Mutating a minibinder against a DUF4402 protein

The target is a DUF4402 domain-containing protein from a Planctomycetaceae bacterium, and the binder is a 65-residue miniprotein. Every structure and outcome here is computed, and none is measured.

Target sequence: MTRLLHNIAGIAAALALLSTGTSALGQTGGDQQYVLRVPSSMSIEALRDDQLRNHPGTTGNITFTDSVWYAQTASNTGSTVRLTVQQPFQHETVSSSMRDVRLRTPRMFVTPGSGWKFDKFTDQTDYVGGDLSAEVQVSSRRAGRAIIFLEVTFLTGDPATLQGGDYTATVIGTISAN

Starting binder: MEENKVFVPKTDEDFKILFKIVDIVKKTGDEELIAQFKDLLLEMLKSAKDDDSPKAFQKAIARIQ

Computed backbone of the complex, before any changes:
């Protein structure tokens, strides 16, 4: 199951159940929805919107502004968060045109005493070598919350081979109980 | 070569970053997320031992409301 859907907060299906009542000009009647929400025992979500950077055409790599992820767990044994790309940066229309992505978790702000730690704080794809995924991982020992910073870097390589248009990469956040 | 850091905010720079995140959270309008962040800030305030840190956390809490 893809984790992108969790991070996009695609609640666009906020269905208009609000208007199903019978009008005053027809048959009488109405309905009322009752929603009881039970909060998740753990969750992970991205707090910032999608990011866009223009490439200057030079040989340097491009580091996006840190994305910010919020994790919480009620588990007494803590949870593990993974932030994963399943593909490198890929051109929008020339799917064979790719560039590696590097992930880093430079910092976290955490609930005191929760035991959040970096398990794997950097990784990158190797498009030429056939390694198309990268993942960083953090975990807690106990219940608590974490603000997790993620640095995403586009590895330019040879700029002469960049194609005009957009290269995109998607980070999927997952959380699981320990 | 940057160091990886796991911490509770303590420095002026840390709190500057925290305030930016509070603004992001508040802007979502997501009542559940806002409540969770308020709880996180209260947890951090509860453990704060530096003279200036409690004031900064109290400002963050007031701001998210």
């Amino acid at each position: 199951m893809t984790r992108l859907l969790h991070n996009i907060a695609g609640i666009a299906a906020a269905l208009a159940l609000l208007s199903t009542g019978t009008s005053a000009l027809g048959q009488t009647g109405g309905d009322q929805q009752y929603v009881l929400r039970v909060p998740s025992s753990m969750s992970i979500e991205a707090l910032r919107d999608d990011q866009l950077r223009n490439h200057p055409g030079t040989t340097g790599n491009i580091t996006f502004t840190d994305s910010v992820w919020y994790a919480q767990t009620a588990s007494n044994t803590g949870s593990t968060v993974r932030l994963t790309v399943q593909q490198p940066f890929q051109h929008e229309t020339v799917s064979s045109s790719m560039r590696d992505v590097r992930l880093r978790t430079p910092r976290m702000f955490v609930t005191p005493g929760s035991g959040w730690k970096f398990d794997k704080f950097t990784d990158q794809t190797d498009y030429v070598g056939g390694d198309l995924s990268a993942e960083v991982q953090v975990s807690s020992r106990r219940a608590g919350r974490a603000i997790i910073f993620l640095e995403v870097t586009f590895l330019t390589g040879d700029p002469a081979t960049l194609q005009g248009g957009d290269y995109t990469a998607t980070v999927i956040g997952t959380i699981s109980a320990n | 070569m940057e160091e990886n850091k796991v911490f509770v905010p303590k420095t002026d720079e840390d709190f500057k970053i925290l305030f930016k995140i509070v603004d992001i959270v508040k802007k979502t309008g997501d009542e559940e997320l806002i409540a969770q962040f308020k709880d996180l800030l209260l947890e951090m305030l509860k453990s704060a031992k530096d003279d200036d840190s409690p004031k900064a956390f109290q400002k963050a809490i007031a701001r998210i409301q």

In the starting model, a short binder strand pairs with the target, Lys5 and Phe7 making backbone hydrogen bonds to target Pro106, Met108 and Val110. The binder's first helix lays Ile17, Ile21 and Ile24 over a largely hydrophobic surface that includes target Leu47, Val68, Phe109 and Phe149. Its second helix covers target Tyr70 and Ile147, and its Asp39 and Glu43 form salt bridges with target Arg145. Each trial mutates the working design, the best binder so far, and is compared with it.

Trial 1. What happens on mutating Glu3 to Ser, in the binder's opening loop?

Prediction: The rank is about the same, and Glu3 stays. The glutamate only grazes target Pro106 and serine finds no lasting partner, so little seems to depend on this side chain.

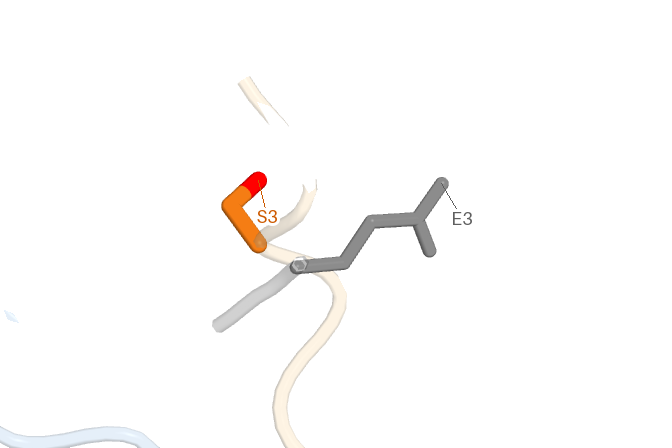
Glu3 to Ser, with the old side chain gray and the new one orange; target residues, blue in these close-ups, are too distant to be drawn here. In every panel, a dashed line is a polar contact in that particular model; some don't hold up in repeat predictions, and the text doesn't count them.

Trial 2. How does the binder fare with Asp14 to Tyr, in its first helix?

Prediction: It ranks far lower, and the mutation is dropped. Asp14 lightly contacts target Arg107 and Phe109, whereas the mutant cannot be placed on the target with confidence. The ring may be too bulky, or the negative charge near the arginine may matter.

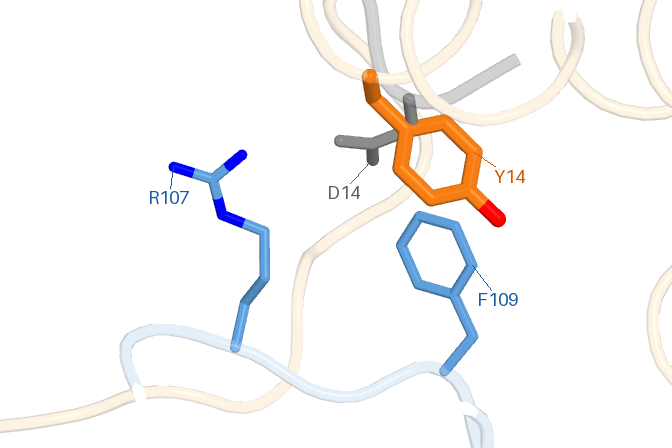
Asp14 to Tyr, with target Arg107 and Phe109.

Trial 3. What is the effect of Gln36 to Asp, in the second helix?

Prediction: Predicted binding is stronger, and Asp36 enters the working design. Like glutamine, it hydrogen-bonds to target Tyr70, rests against that residue and has a backbone hydrogen bond with target Arg145. It adds packing and a salt bridge with Arg145, although binder Glu43 stops leaning on target Thr111. A shorter polar side chain appears to suit this spot, and the charge may help.

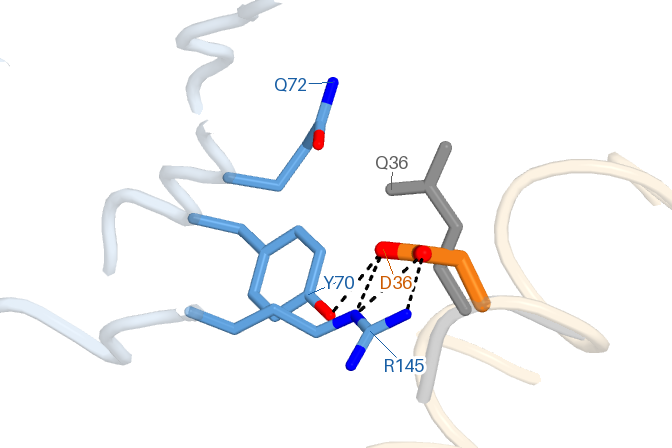
Gln36 to Asp, with target Tyr70, Gln72 and Arg145.

Trial 4. What follows from combining Asp14 to Val and Ile24 to Asp, both in the first helix?

Prediction: The pair is far inferior by the score and is discarded. Beforehand, binder Asp14 lies against target Phe109, and binder Ile24 against target Leu47 and Arg48. Afterward, no reliable arrangement of the complex emerges. Putting a charge against leucine is plausibly costly, but either mutation could be responsible.

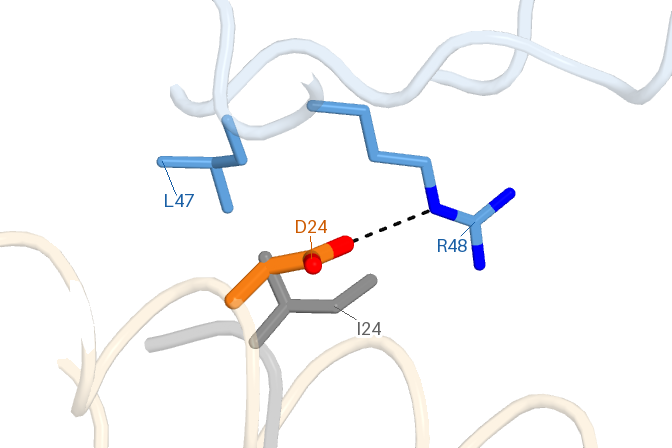
Ile24 to Asp, with target Leu47 and Arg48.

Trial 5. Where does the binder rank with Ile24 to Val and Phe37 to Val, one in each helix?

Prediction: It comes out about level, so neither is kept. Val24 holds target Leu47 but loses Arg48, and Val37 holds target Tyr70 but loses Ile147. Elsewhere, binder Leu40 and Glu43 gain packing while Val8 and Met44 lose some. Smaller hydrophobic side chains seem tolerable, at least together.

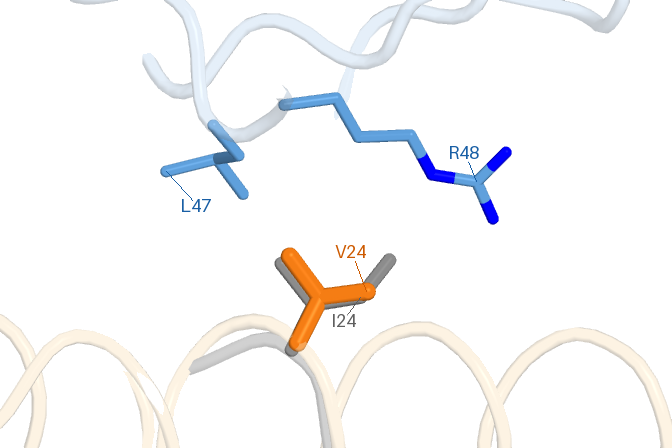
Ile24 to Val, with target Leu47 and Arg48.

Trial 6. What does Asp36 to Ser do in the second helix?

Prediction: It is predicted to strengthen binding and is carried forward. Aspartate's salt bridge with target Arg145 goes, as does its packing there and on target Tyr70, and binder Ile21 parts from target Ile147. Serine hydrogen-bonds to target Tyr70, Gln72 and Arg145, with backbone hydrogen bonds to Tyr70 and Arg145 as well. This suggests that a compact hydrogen-bonding group matters more here than charge.

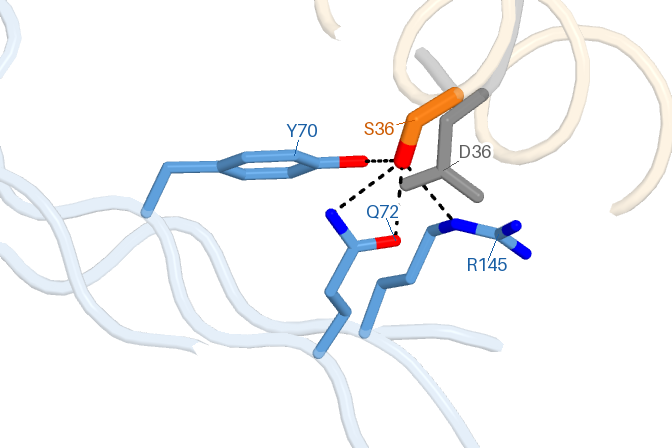
Asp36 to Ser, with target Tyr70, Gln72 and Arg145.

Trial 7. How does the design respond to Phe37 to Ser, one residue along?

Prediction: The predicted effect is strongly negative, and Phe37 remains. Its ring sits against target Tyr70 and Ile147, and with serine the binder's placement becomes uncertain. A small polar group probably cannot cover this hydrophobic patch, which valine still partly reaches in trial 5.

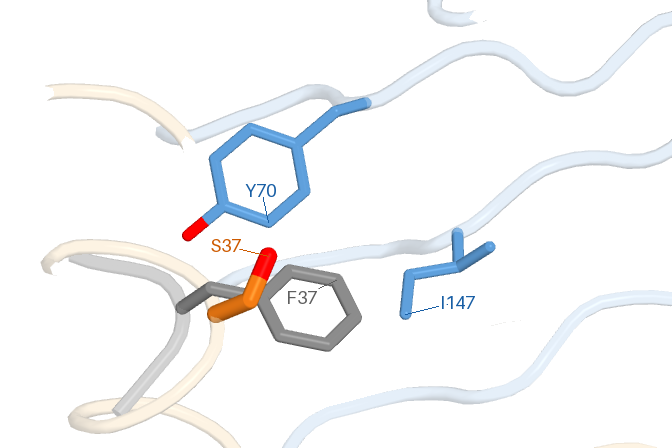
Phe37 to Ser, with target Tyr70 and Ile147.

Trial 8. What comes of Ser47 to Phe, late in the second helix?

Prediction: Computed binding is essentially unchanged, and the working design keeps Ser47. Both side chains meet target Pro112, and the much larger ring finds no further partner.

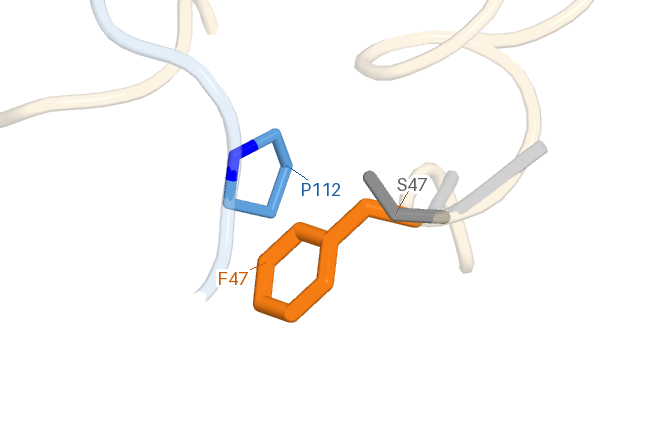
Ser47 to Phe, with target Pro112.

Trial 9. What happens with Val6 to Phe, in the binder's strand?

Prediction: The rank hardly moves, and the mutation is set aside. Val6 nestles among target Met108, Val110, Trp116 and Phe118, while phenylalanine only brushes Met108 and Phe109. Binder Phe7 leaves target Phe109 for Met108, Val110 and Phe118, binder Lys5 loses its backbone bond to target Met108, and binder Val8 leaves target Pro112. The strand appears to shift, with Phe7 perhaps compensating by taking over much of valine's role.

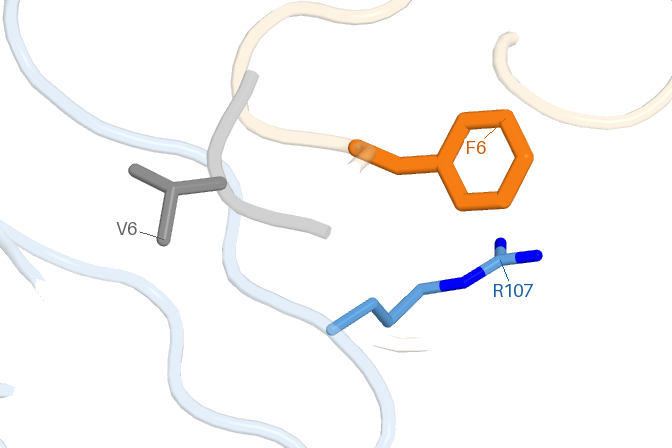
Val6 to Phe, with target Arg107 and the old binder laid onto the new pose.

Trial 10. How does Phe37 to Tyr, in the second helix, affect the design?

Prediction: Predicted binding is much weaker, so Phe37 is retained. Tyrosine keeps the contact with target Ile147 but loses Tyr70. Binder Ile21 regains target Ile147, while binder Phe7 loses its backbone bond to target Val110. Since serine also fares badly and valine is tolerated, a reasonable inference is that this site disfavors a hydroxyl group, which is costly to bury without a partner.

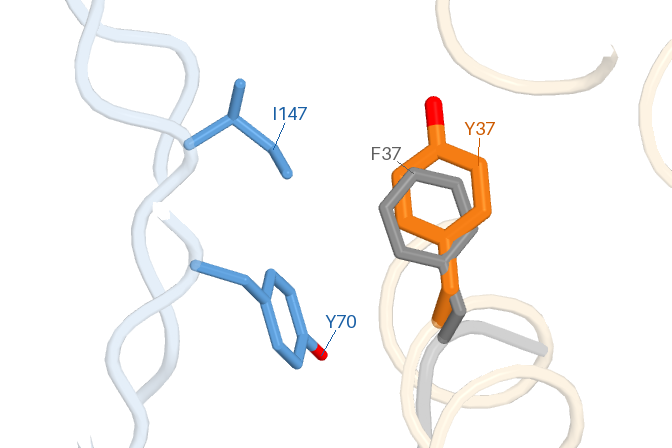
Phe37 to Tyr, with target Tyr70 and Ile147.

Trial 11. What is the joint effect of Glu32 to Lys and Glu43 to Asp, both in the second helix?

Prediction: The predicted effect is neutral, and neither is adopted. Binder Glu32 has a faint contact with target Arg37 that lysine does not sustain. Binder Glu43 only skims target Thr111 and Pro112 in the current model, whereas aspartate settles against Thr111. Binder Val8 loses target Pro112, so small gains and losses may cancel.

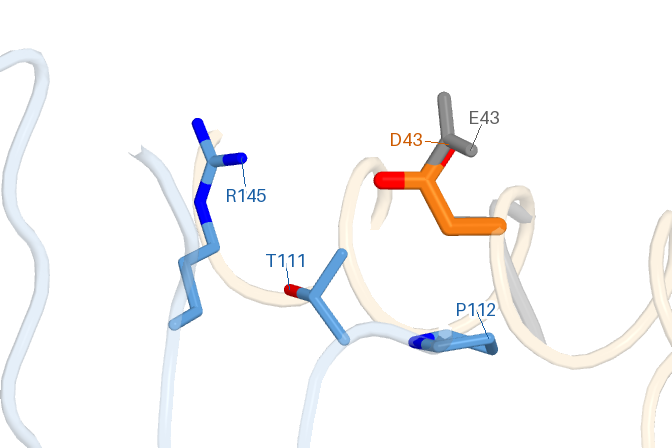
Glu43 to Asp, with target Thr111, Pro112 and Arg145.

Trial 12. Where does Val6 to Ala, in the strand, leave the binder?

Prediction: The mutant is superior by the score and becomes the working design. Of valine's target partners, Met108, Val110, Trp116 and Phe118, alanine keeps only Met108, so the contacts do not explain the gain. A small side chain might let the paired strands sit more comfortably, though the level result with phenylalanine shows that size is no simple rule.

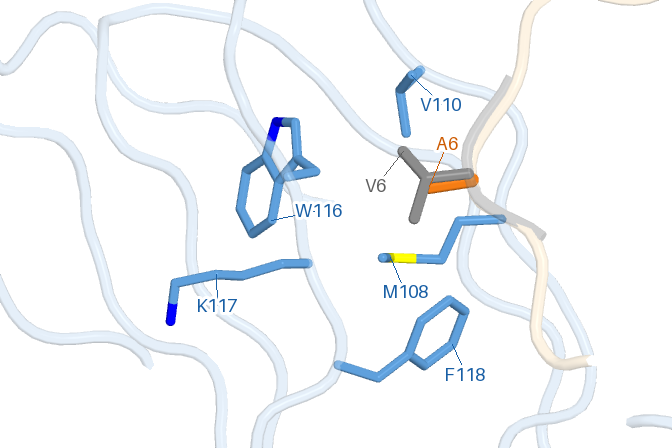
Val6 to Ala, with target Met108, Val110, Trp116, Lys117 and Phe118.

Trial 13. What results from two loop mutations, Asn4 to Pro and Asp30 to Asn?

Prediction: The design ranks higher, and both are carried forward. Proline gives up asparagine's hydrogen bond to the backbone of target Thr105, keeps target Phe118 and Phe121, and adds Pro106. Binder Asp30 lies near the like charge of target Glu45, while neutral Asn30 has no persistent contact. A stiffer loop and relief of repulsion could each help, and the trial cannot separate them.

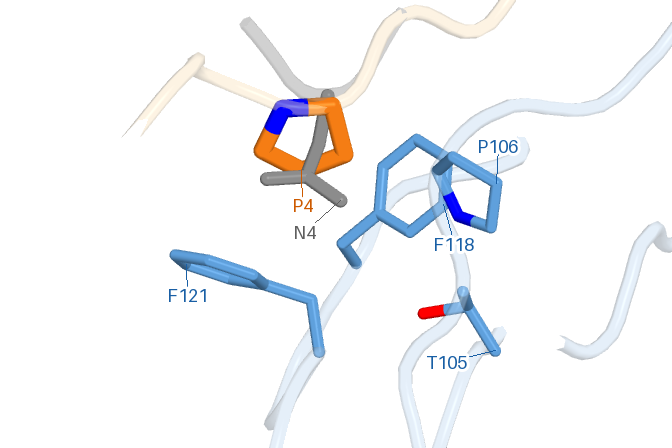
Asn4 to Pro, with target Thr105, Pro106, Phe118 and Phe121.

Trial 14. What happens with Phe7 to Ser in the strand, together with Val8 to Ile just beyond it?

Prediction: The two designs are comparable by the score, and the working design stands. Serine loses the ring's contacts with target Arg107 and Phe109 but preserves the backbone bonds to Met108 and Val110. Ile8 meets target Pro112 as valine does. Binder Ala6 now reaches target Phe118, and binder Asp14 forms a salt bridge with target Arg107, which may offset the missing ring.

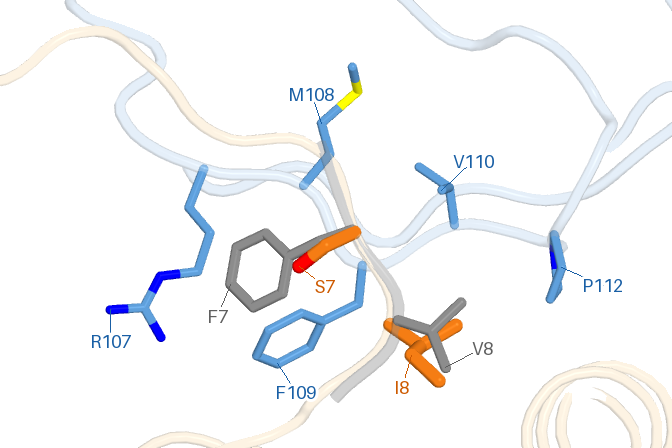
Phe7 to Ser and Val8 to Ile, with target Arg107, Met108, Phe109, Val110 and Pro112.

Trial 15. What does Gln65 to Ser do at the binder's C-terminus?

Prediction: Modelled binding stays about the same, and Gln65 is left in place. Neither residue is in regular contact with the target, which probably explains the indifference.

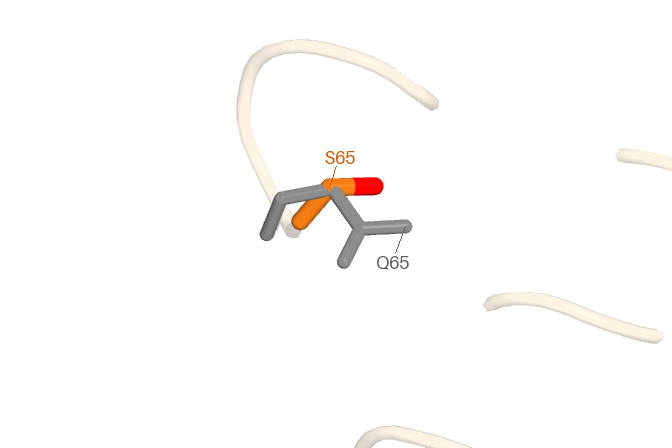
Gln65 to Ser, with no target residue near enough to draw.

Trial 16. How does the binder fare with Asp14 to Leu and Glu43 to Gln, one in each helix?

Prediction: The pair is predicted to weaken binding and is not kept. Leu14 lies against target Phe109, as aspartate does. In this working design, binder Glu43 touches and hydrogen-bonds to target Thr111 and forms a salt bridge with target Arg145; glutamine keeps only the Thr111 contacts. The lost bridge is a possible cause, but every design lacking Asp14 ranks lower, so the blame cannot be assigned.

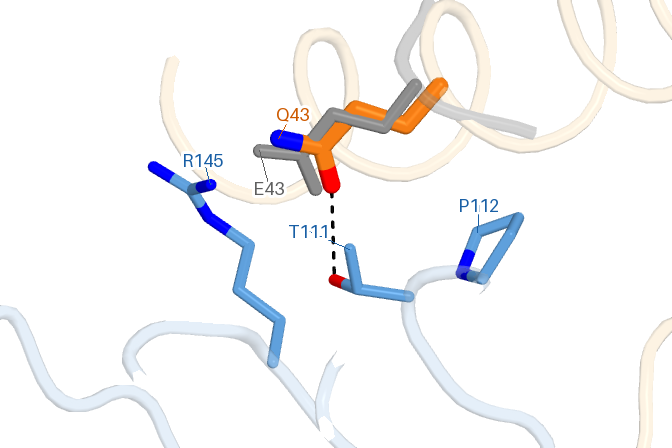
Glu43 to Gln, with target Thr111, Pro112 and Arg145.

Trial 17. What is the effect of Glu2 to Lys, in the opening loop?

Prediction: There is no clear change in rank, and Glu2 stays. In the working design it only brushes target Arg104 and Phe121, and lysine is just as marginal against Arg104. The contact is probably too loose for the reversed charge to count.

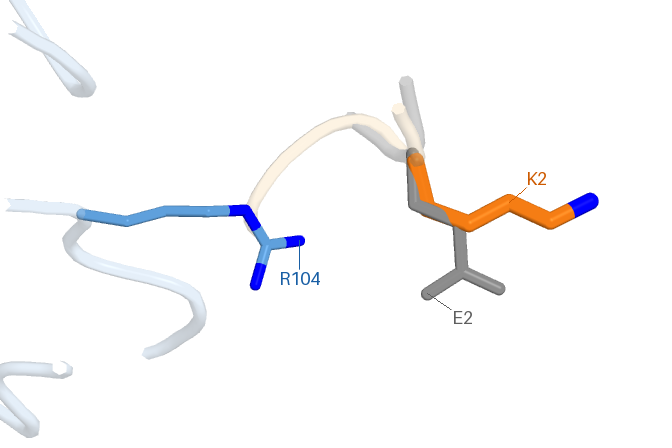
Glu2 to Lys, with target Arg104.

The best design overall is the one from trial 13, which ranks far higher than the start. It carries Asn4 to Pro, Val6 to Ala, Asp30 to Asn and Gln36 to Ser, and its interface is predicted with confidence.

Final binder: MEEPKAFVPKTDEDFKILFKIVDIVKKTGNEELIASFKDLLLEMLKSAKDDDSPKAFQKAIARIQ

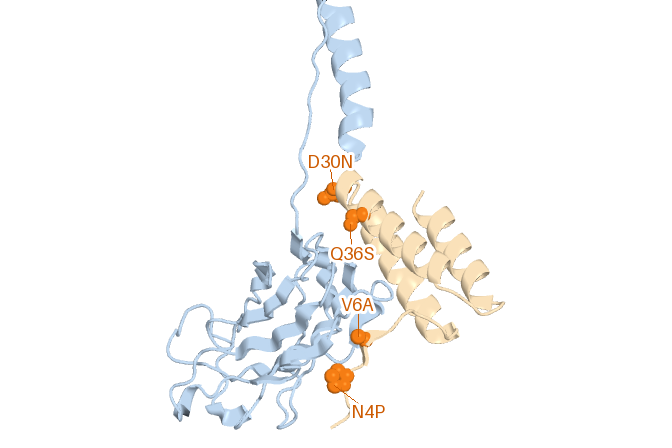
The whole final complex, with the target pale blue, the binder pale orange and the side chains that differ from the start as orange spheres.

The predictions favor a binder that pairs a strand with target Pro106, Met108 and Val110 through the backbone of binder positions 5 and 7. Alanine is the best residue tried at binder position 6, and the ring at 7 can go, at least alongside Ile8. Binder Pro4, against target Phe118 and Phe121, and neutral Asn30, replacing an acid near target Glu45, are favored as a pair.

On the helices, the favored design covers target Leu47, Tyr70, Phe109, Ile147 and Phe149 with hydrophobic side chains at binder positions 17, 21, 24, 25, 33, 37, 40 and 44, though only 24 and 37 are varied here. Binder position 36 does best with a small hydrogen-bonding serine among target Tyr70, Gln72 and Arg145, while acids at binder positions 39 and 43 pair with that arginine. The predictions argue against a hydroxyl-bearing side chain at binder position 37 and against tyrosine in place of binder Asp14. Less certainly, because the evidence comes from paired mutations, they also disfavor valine or leucine at 14, an acid at 24 and loss of the charge at 43.